Q: The target is the tail assembly chaperone from Curtobacterium, and the binder is an antibody Fv. The structures and binding effects discussed here all come from computational prediction; none has been measured.
Target sequence: MTSQGEKNRRTSYTLAQARKKVEDSVGGDRIEIFVEEGGEPFYIPHPYFYDKATKDALQALSESDSDDEDAQTRLLLGDEQYGRFVEAGGTTEQFNFVMIAVGQDLKKSQGN
Starting heavy-chain and light-chain sequences: VH: QVQLVQSGAEVKKPGASVKVSCKASGYTFYFRKHNWVRQAPGQGLEWMGLITPFALSTNYAQKLQGRVTMTTDTSTSTAYMELRSLRSDDTAVYYCARIGRGGTFNYWGQGTLVTVSS VL: DIQMTQSPSSLSASVGDRVTITCKASQNIDNYLGWYQQKPGKAPKRLIYSASSLASGVPSRFSGSGSGTEFTLTISNLQPEDFATYYCQQSYSSPTTFGQGTKLEIK

Co-folded model of the target and the binder:
């Protein structure tokens, strides 16, 4: 807590406080995915919490000439989870519906 | 196999709006960036803006700011460009295009002629 | 905004010729330059990305060179299908901008 009682009041955060506030607003820093109800969970980072390496890789894939449709799925899950995801019957098409739903949820929270 | 198919030609009066669609196939729409570029008759190419679905962002040419809206419907793999308050100098062929290597556009729609006349 | 200036605005050439089109940027754009071919009534087709890299399916008689502020598209052994309008594009900074075009006509 800083700046209480000064003539000019302003919003202030530590970096940790700001991160925590954003994390709480979206229910955590990860998204939980199930291929089927009752199965094992899979985790991807929430878009607000993509690290620089993930952002750079998504950007590179979005500007590639390649049409490898599984590349983003493997990137966000990581190789270990991706292998288990496929073995459980997960597909990139199904994964893409998760990303659509996440995008719709973020649109509502931004443009309400 | 990659295709971008645009809606048909339109004739509009000054002050009206137009919404052009661009349906994509052959790739994962959500993870790609989509641009709109227009070309007035006998003129060169003018970039209008870009929409990035996975980043929840749009970026418009400053000259069009306030008059243009770019949206997507990911469930139908379709991008939209709406231009409002049309003027006669908005008469052009409107293209959608997908970004590829080096920020260049590797796939283009067939174009949509929009004619604005009084 | 970065301005892209092409020269010449038009040129006439014969089948078999070697032609050169120049594109100048108003500031340094490294190698973030593309070249496009456009025929009447058609969408542009990408020829070159990253200044000198040939796009898939483009004949090797097309080549690009340059970096920084000056760039060149060269068409060797000109073919009948090469008569078109050519555009350069910078992708270094937003907004991406195009040259005004170079019309290549049959002599």
């Amino acid at each position: 807590m800083t700046s209480q009682g000064e003539k000019n009041r302003r919003t202030s955060y530590t970096l940790a406080q700001a991160r925590k506030k954003v994390e709480d607003s979206v229910g955590g820093d990860r998204i939980e995915i199930f291929v089927e109800e009752g199965g094992e969970p899979f985790y991807i980072p929430h878009p607000y919490f993509y690290d620089k390496a993930t952002k750079d890789a998504l950007q590179a894939l979005s500007e590639s000439d390649s049409d490898d449709e599984d590349a983003q799925t493997r990137l966000l899950l990581g190789d270990e989870q991706y292998g288990r995801f496929v073995e459980a019957g997960g597909t990139t098409e199904q994964f893409n519906f998760v990303m659509i739903a996440v995008g719709q949820d973020l649109k509502k929270s931004q443009g309400n | 196999q990659v295709q971008l198919v645009q809606s048909g030609a339109e004739v509009k009066k000054p002050g009206a709006s137009v919404k052009v669609s661009c349906k994509a196939s052959g790739y994962t729409f959500y993870f790609r960036k989509h641009n709109w570029v227009r070309q007035a008759p006998g003129q060169g190419l003018e970039w209008m803006g870009l929409i990035t679905p996975f980043a929840l962002s749009t970026n418009y040419a400053q000259k069009l700011q306030g008059r243009v809206t770019m949206t997507t419907d990911t469930s139908t793999s379709t991008a939209y460009m709406e231009l409002r308050s049309l003027r006669s100098d908005d008469t052009a062929v409107y293209y959608c295009a997908r970004i590829g290597r080096g920020g260049t556009f590797n796939y283009w729609g067939q174009g949509t002629l929009v004619t604005v006349s009084s | 905004d970065i301005q892209m200036t092409q020269s010449p605005s038009s040129l006439s050439a014969s089948v078999g010729d070697r032609v050169t089109i120049t594109c100048k940027a108003s500031q340094n754009i490294d190698n973030y330059l593309g070249w496009y071919q456009q025929k009447p009534g058609k969408a542009p087709k990408r020829l070159i990305y990253s200044a000198s890299s040939l796009a898939s399916g483009v004949p090797s008689r097309f080549s690009g060179s340059g970096s920084g502020t000056e760039f060149t598209l060269t068409i060797s052994n000109l073919q009948p299908e090469d008569f078109a309008t050519y555009y350069c594009q910078q992708s270094y900074s937003s907004p991406t901008t195009f040259g005004q075009g170079t019309k290549l006509e049959i002599k």
Residues are numbered sequentially along each chain. The first mutant carries two substitutions in the first heavy-chain loop, CDR-H1: p.Thr28His and p.Phe31Tyr. How does it compare with the parent sequence?

A: Predicted affinity falls, so the parent sequence stays as it is. Heavy-chain Phe31 starts out packed against the target's Leu58, Gln72, Leu76 and Met99. Tyr31 keeps only Gln72 and adds a hydrogen bond to the target's Asn96. His28 also hydrogen-bonds to Asn96 and touches the target's Glu69 and Thr92. A likely reason is that the new polar contacts don't repay the lost hydrophobic packing, though the two substitutions aren't separated.

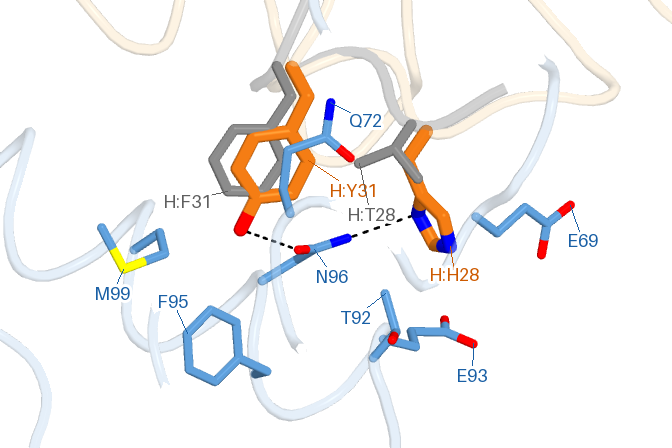
Heavy-chain p.Thr28His and p.Phe31Tyr near the target's Glu69, Gln72, Asn96 and Met99, with old side chains gray, new ones orange and target residues blue. These views use one predicted model apiece and draw its polar contacts as dashes; the discussion ignores those that don't recur across predictions.

Q: What about p.Arg101Ala, in the heavy chain's CDR-H3?

A: The predicted effect is positive, and Ala101 joins the parent sequence. Arg101 packs on the target's Ser64 and Asp65, while its backbone hydrogen-bonds to Glu63 and Asp65. Ala101 keeps both backbone bonds and some packing on Asp65. The long side chain therefore seems dispensable, since the hydrogen bonds don't depend on it. Why removing it helps, rather than merely doing no harm, isn't visible in the contacts.

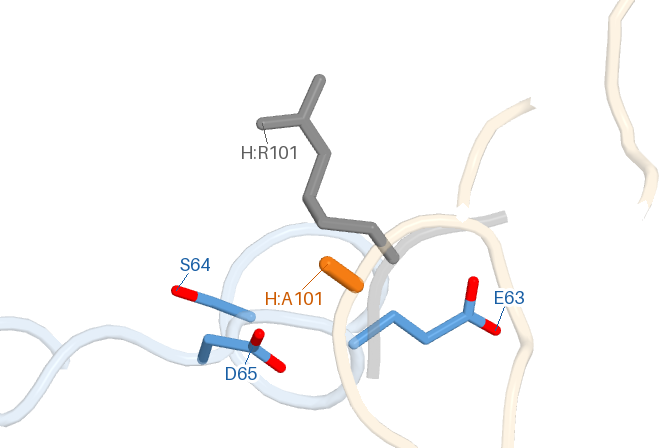
Heavy-chain p.Arg101Ala beside the target's Glu63, Ser64 and Asp65.

Q: The next mutant pairs p.Thr28Phe in CDR-H1 with p.Ala55Leu in CDR-H2, both in the heavy chain. Where does it land?

A: It scores far above the parent sequence in the predictions, and both substitutions are kept. Thr28 packs on the target's Asn96 and hydrogen-bonds to Asn96 and Glu69. Phe28 reaches further, packing on Glu69, Asn96, Met99 and Ile100. Ala55 has no steady contact with the target, whereas Leu55 packs on Lys55 and Gln59. Both changes add nonpolar bulk, which probably suits these helix surfaces, but the gain can't be divided between them. It comes even though heavy-chain Ala101 loses a backbone bond to the target's Glu63.

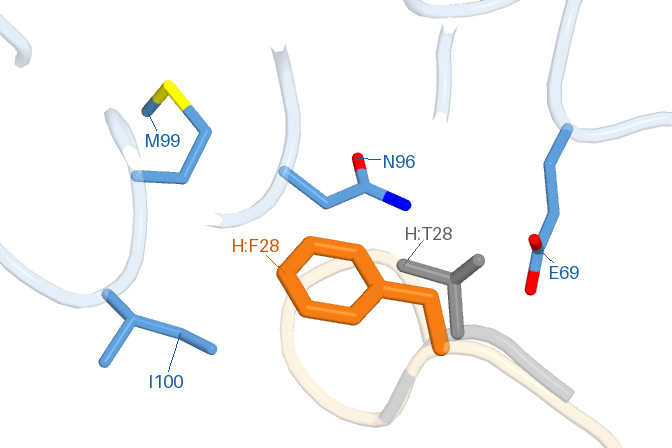
Heavy-chain p.Thr28Phe near the target's Glu69, Asn96, Met99 and Ile100.

Q: Does p.Ile99Leu, a swap of similar side chains in the heavy chain's CDR-H3, make a difference?

A: Hardly any: predicted affinity is about level, and Ile99 stays. Either side chain only grazes the target's Ser62 and Glu63. The two are alike in size and polarity, which fits the flat result. Small contact changes elsewhere, such as a new hydrogen bond from heavy-chain Tyr30 to the target's Tyr50, bring no clear benefit.

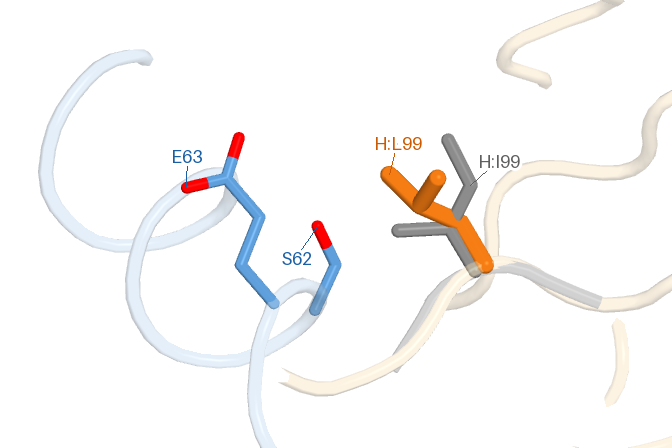
Heavy-chain p.Ile99Leu near the target's Ser62 and Glu63.

Q: Now two heavy-chain substitutions in different loops: p.Tyr30Ile in CDR-H1 and p.Gly100Tyr in CDR-H3.

A: This mutant scores far below the parent sequence by prediction, and neither change is kept. Before the change, Tyr30 packs on the target's Met99, and Gly100 lies lightly against Ser62 through Asp65. Afterwards the model can't place either new residue reliably, so there are no contacts to interpret. Bulky tyrosine in place of glycine may crowd the loop, but the loss could equally come from position 30.

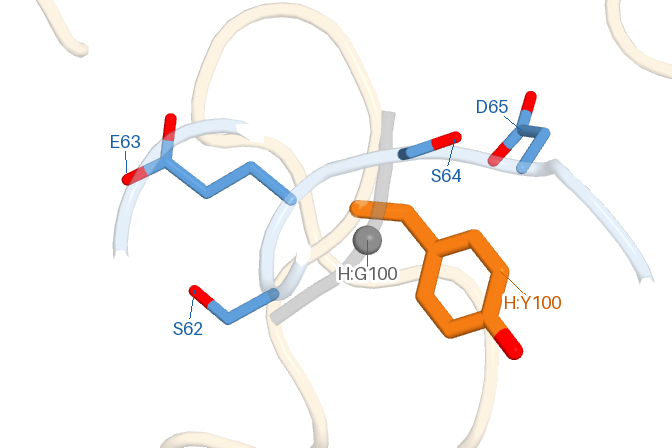
Heavy-chain p.Gly100Tyr near the target's Ser62, Glu63, Ser64 and Asp65.

Q: The target has acidic residues nearby. What does p.Tyr27Arg, at the start of the heavy chain's CDR-H1, do?

A: Predicted affinity falls sharply, and Tyr27 remains. Tyr27 makes only slight contact with the target's Asp67 and Glu69, while Arg27 forms the salt bridge to Glu69 that its charge would suggest. Yet neighbouring heavy-chain Phe28 loses its packing on Met99 and Ile100, and Lys33 loses Ser62. The new ion pair apparently doesn't make up for that disturbed packing.

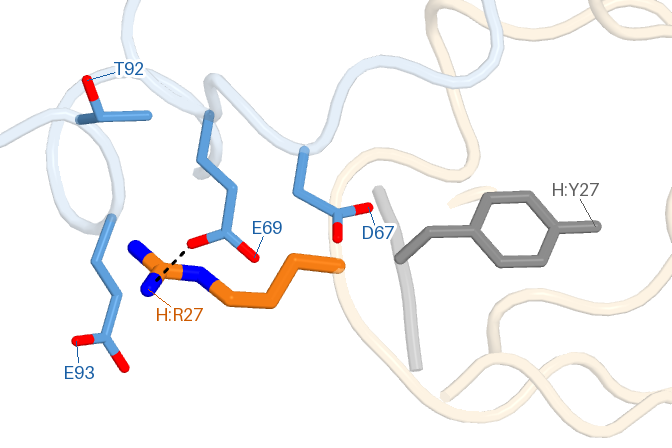
Heavy-chain p.Tyr27Arg near the target's Asp67, Glu69, Thr92 and Glu93.

Q: And p.Phe31Asp together with p.Lys33Tyr, both in CDR-H1 of the heavy chain?

A: The predicted effect is strongly negative, so both original residues stay. In the parent sequence, Phe31 packs on the target's Leu58, Gln72 and Leu76. Lys33 pairs with Glu63, hydrogen-bonds to Gln59 and packs on Ser62. The model gives no dependable position for either replacement. A charged aspartate is a poor substitute for phenylalanine beside leucines, which may contribute, but the pair can't be untangled.

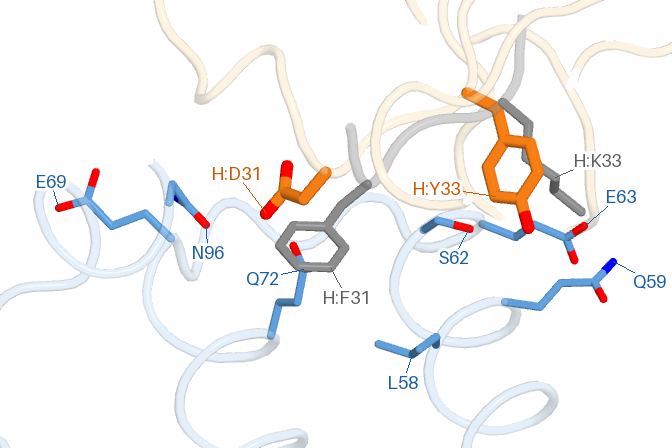
Heavy-chain p.Phe31Asp and p.Lys33Tyr near the target's Leu58, Gln59, Glu63 and Gln72.

Q: The next mutant changes both chains: heavy-chain p.Phe54Met in CDR-H2 and light-chain p.Tyr49Lys in the framework.

A: It scores below the parent sequence in the predictions, and neither substitution is carried forward. Heavy-chain Phe54 packs on the target's Leu58, Gln59 and Ser62; Met54 loses all three and only brushes Met99. Light-chain Lys49 gains a salt bridge to the target's Asp65, where Tyr49 has little contact. The added charge pair seems not to offset the lost aromatic packing, though the changes are tested only together.

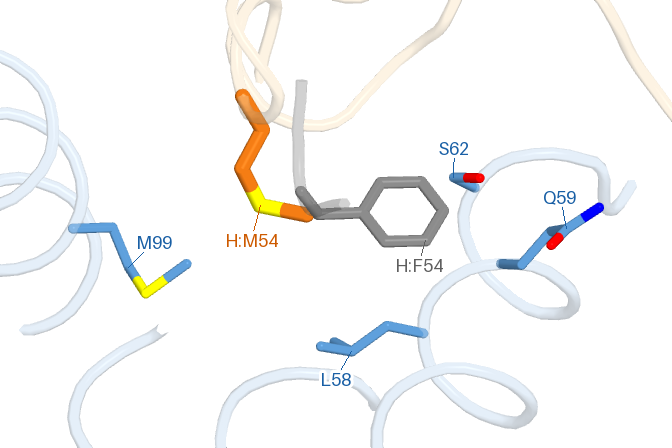
Heavy-chain p.Phe54Met near the target's Leu58, Gln59, Ser62 and Met99.

Q: How does the combination of p.Phe31Arg in CDR-H1 and p.Arg98Gly in CDR-H3, both heavy-chain, fare?

A: Predicted affinity drops by a large margin, leaving the parent sequence unchanged. Arg31 keeps packing on the target's Gln72 and hydrogen-bonds to Thr73 and Asn96, but gives up Leu58 and Leu76. Gly98 has no side chain to maintain Arg98's salt bridge to the target's Asp67. Lost nonpolar packing and a lost charge pair are both plausible causes, and this mutant can't rank them.

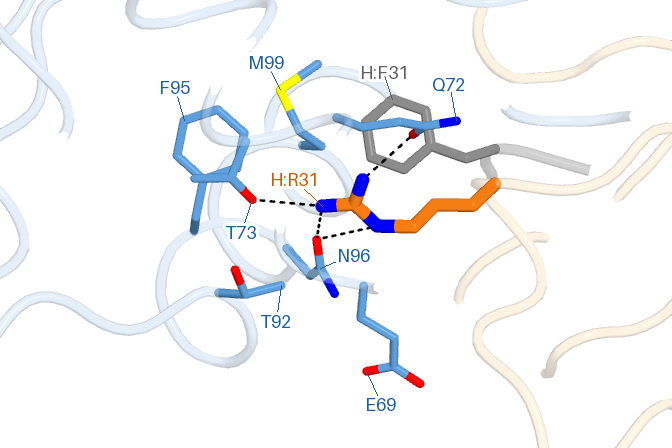
Heavy-chain p.Phe31Arg near the target's Gln72, Thr73, Asn96 and Met99.

Q: Next come p.Phe29Ile and p.Lys33Ile, again in the heavy chain's CDR-H1.

A: The predicted effect is positive, and both isoleucines enter the parent sequence. Position 29 has no steady target contact before or after. At position 33, isoleucine keeps the packing on the target's Ser62 but gives up lysine's salt bridge to Glu63 and hydrogen bond to Gln59. The listed contacts thus shrink while the prediction improves, so they don't explain the gain. Nor is it clear which isoleucine is responsible.

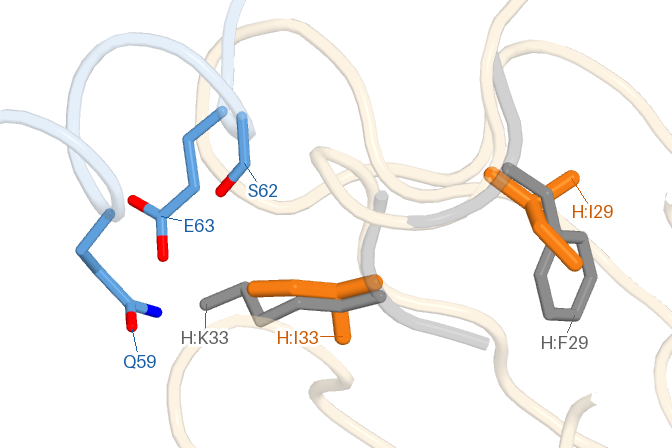
Heavy-chain p.Phe29Ile and p.Lys33Ile near the target's Gln59, Ser62 and Glu63.

Q: With alanine now at heavy-chain position 101, what does p.Ala101Asn bring?

A: No real change in predicted affinity, so Ala101 stays. Its backbone hydrogen bond to the target's Asp65 survives, and the asparagine side chain adds hydrogen bonds to that residue's backbone and side chain, plus packing. Those extra polar contacts may simply cost about as much as they return, as polar groups must give up water to form them.

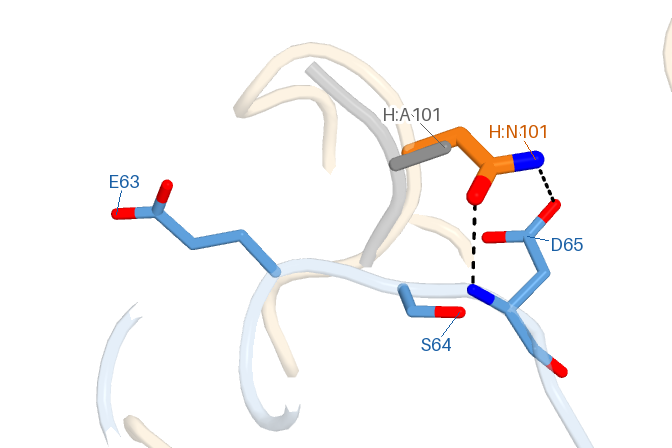
Heavy-chain p.Ala101Asn near the target's Glu63, Ser64 and Asp65.

Q: Position 31 of the heavy chain can also be changed alone. What does p.Phe31Ile do?

A: Predicted affinity falls, and Phe31 is retained. Ile31 still packs on the target's Gln72 and picks up Leu61, but loses Leu58 and Leu76. Isoleucine is nonpolar too, so hydrophobicity alone seems insufficient; the larger, aromatic ring appears to fill this site better. Here the effect belongs to position 31 by itself.

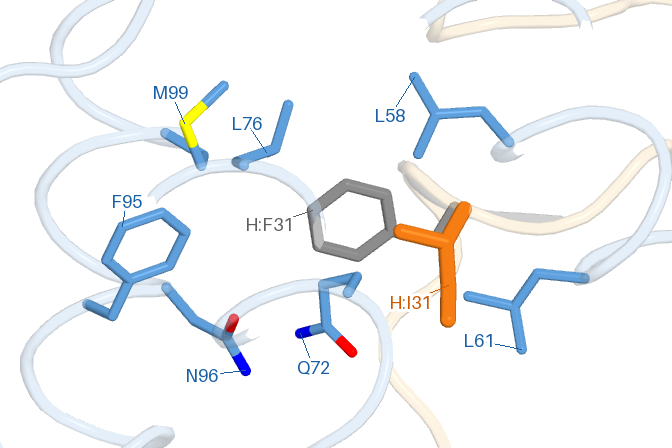
Heavy-chain p.Phe31Ile near the target's Leu58, Leu61, Gln72 and Leu76.

Q: And its neighbour, with p.Tyr30His?

A: The mutant comes out roughly even with the parent sequence in the predictions, and Tyr30 stays. His30 loses the hydrogen bond to the target's Tyr50 but still packs on Met99, which heavy-chain Phe31 now touches as well. Histidine is also aromatic, and the preserved packing probably accounts for the tolerance.

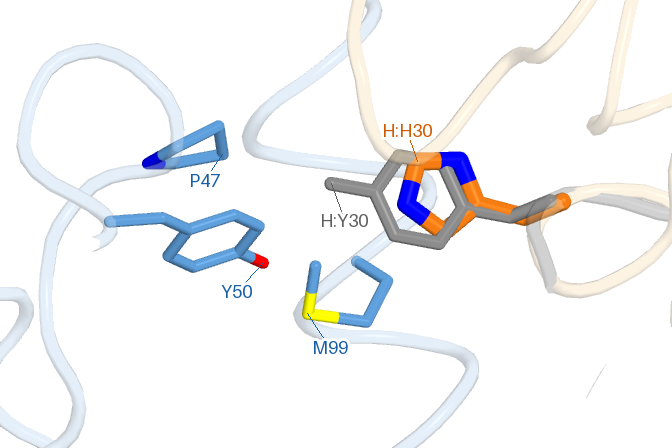
Heavy-chain p.Tyr30His near the target's Pro47, Tyr50 and Met99.

Q: What happens with p.Gly102Arg in the heavy chain's CDR-H3?

A: Predicted affinity is essentially unchanged, and Gly102 remains. Both glycine and arginine have only marginal contact with the target's Glu63. Despite its opposite charge, the arginine forms no salt bridge there, which fits the lack of effect.

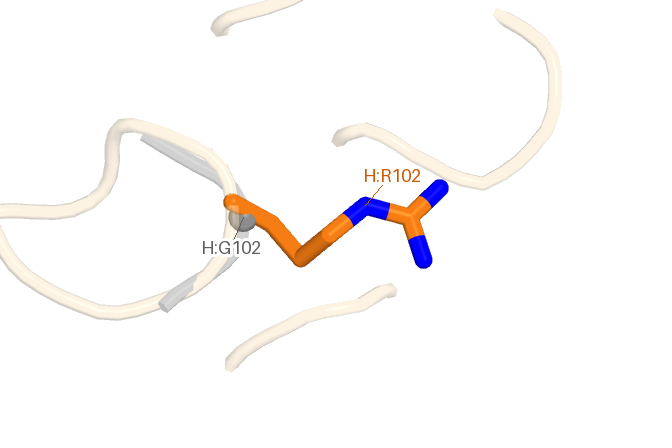
Heavy-chain p.Gly102Arg, with no target residue close enough to be drawn.

Q: Two heavy-chain loops change in the next mutant: p.Phe31Pro in CDR-H1 and p.Leu55Ser in CDR-H2.

A: It scores below the parent sequence by prediction, so Phe31 and Leu55 stay. Pro31 holds on to the target's Gln72 but loses Leu58 and Leu76. Ser55 loses Leu55's packing on Lys55 and has no steady contact. Both replacements are smaller, and reduced packing is the likely problem, with the share of each unknown.

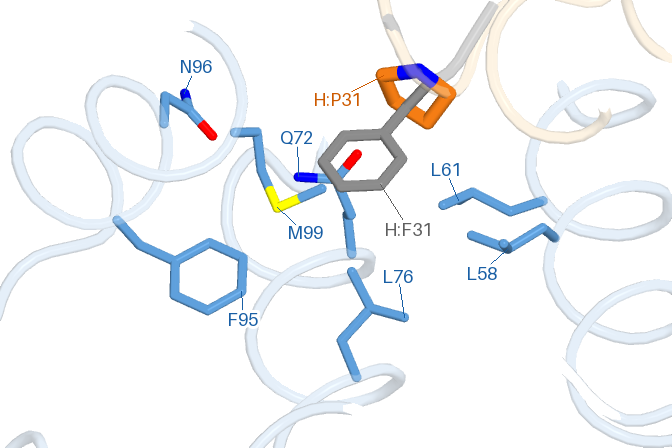
Heavy-chain p.Phe31Pro near the target's Leu58, Leu61, Gln72 and Leu76.

Q: What is the result of p.Phe54Asp, in the heavy chain's CDR-H2?

A: The predicted effect is negative, and Phe54 is kept. Phe54 packs on the target's Leu58, Gln59 and Ser62; Asp54 has only faint contact with Pro47, Tyr50 and Leu58. A small charged side chain is a poor match for a spot that phenylalanine fills with nonpolar packing. Heavy-chain Leu55 and Leu56 gain contacts, but evidently not enough to compensate.

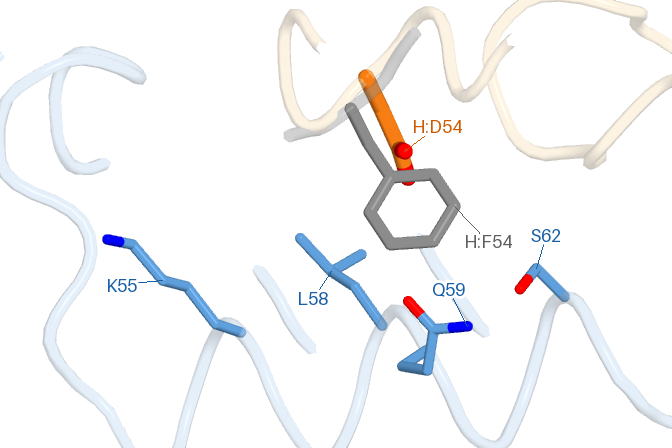
Heavy-chain p.Phe54Asp near the target's Lys55, Leu58, Gln59 and Ser62.

Q: Which sequence is the overall best?

A: It is the parent sequence as it now stands, with heavy-chain p.Thr28Phe, p.Phe29Ile, p.Lys33Ile, p.Ala55Leu and p.Arg101Ala. It scores far above the starting design in the predictions; whether it binds in reality is unknown.
Final heavy-chain and light-chain sequences: VH: QVQLVQSGAEVKKPGASVKVSCKASGYFIYFRIHNWVRQAPGQGLEWMGLITPFLLSTNYAQKLQGRVTMTTDTSTSTAYMELRSLRSDDTAVYYCARIGAGGTFNYWGQGTLVTVSS VL: DIQMTQSPSSLSASVGDRVTITCKASQNIDNYLGWYQQKPGKAPKRLIYSASSLASGVPSRFSGSGSGTEFTLTISNLQPEDFATYYCQQSYSSPTTFGQGTKLEIK

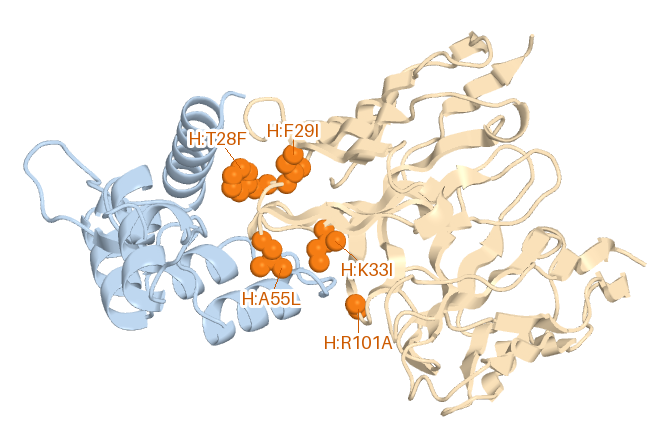
The whole final complex, with the target pale blue, the binder pale orange and the side chains that differ from the start shown as orange spheres.

Q: So what does this target want from a binder?

A: The predictions favor nonpolar, mostly aromatic packing from the heavy chain onto the target's helices. Position 31 wants phenylalanine: every replacement tried lowers predicted affinity, and isoleucine does so alone. Position 54 also favors phenylalanine, with aspartate clearly worse alone and methionine worse in a pair. Phenylalanine at 28 and leucine at 55 look valuable, but their large gain is shared. Isoleucine at 33 is acceptable alongside isoleucine at 29, so lysine's salt bridge there isn't essential.

Around the target's Glu63 to Asp65, position 101 favors a short side chain: alanine improves on arginine, and asparagine merely equals alanine. Position 30 accepts tyrosine or histidine, and 99 accepts isoleucine or leucine. What to avoid is trading packing for charge. Arginine at 27 gains a salt bridge yet is predicted to bind far worse, so an acidic patch on the target isn't by itself a reason to add positive charge.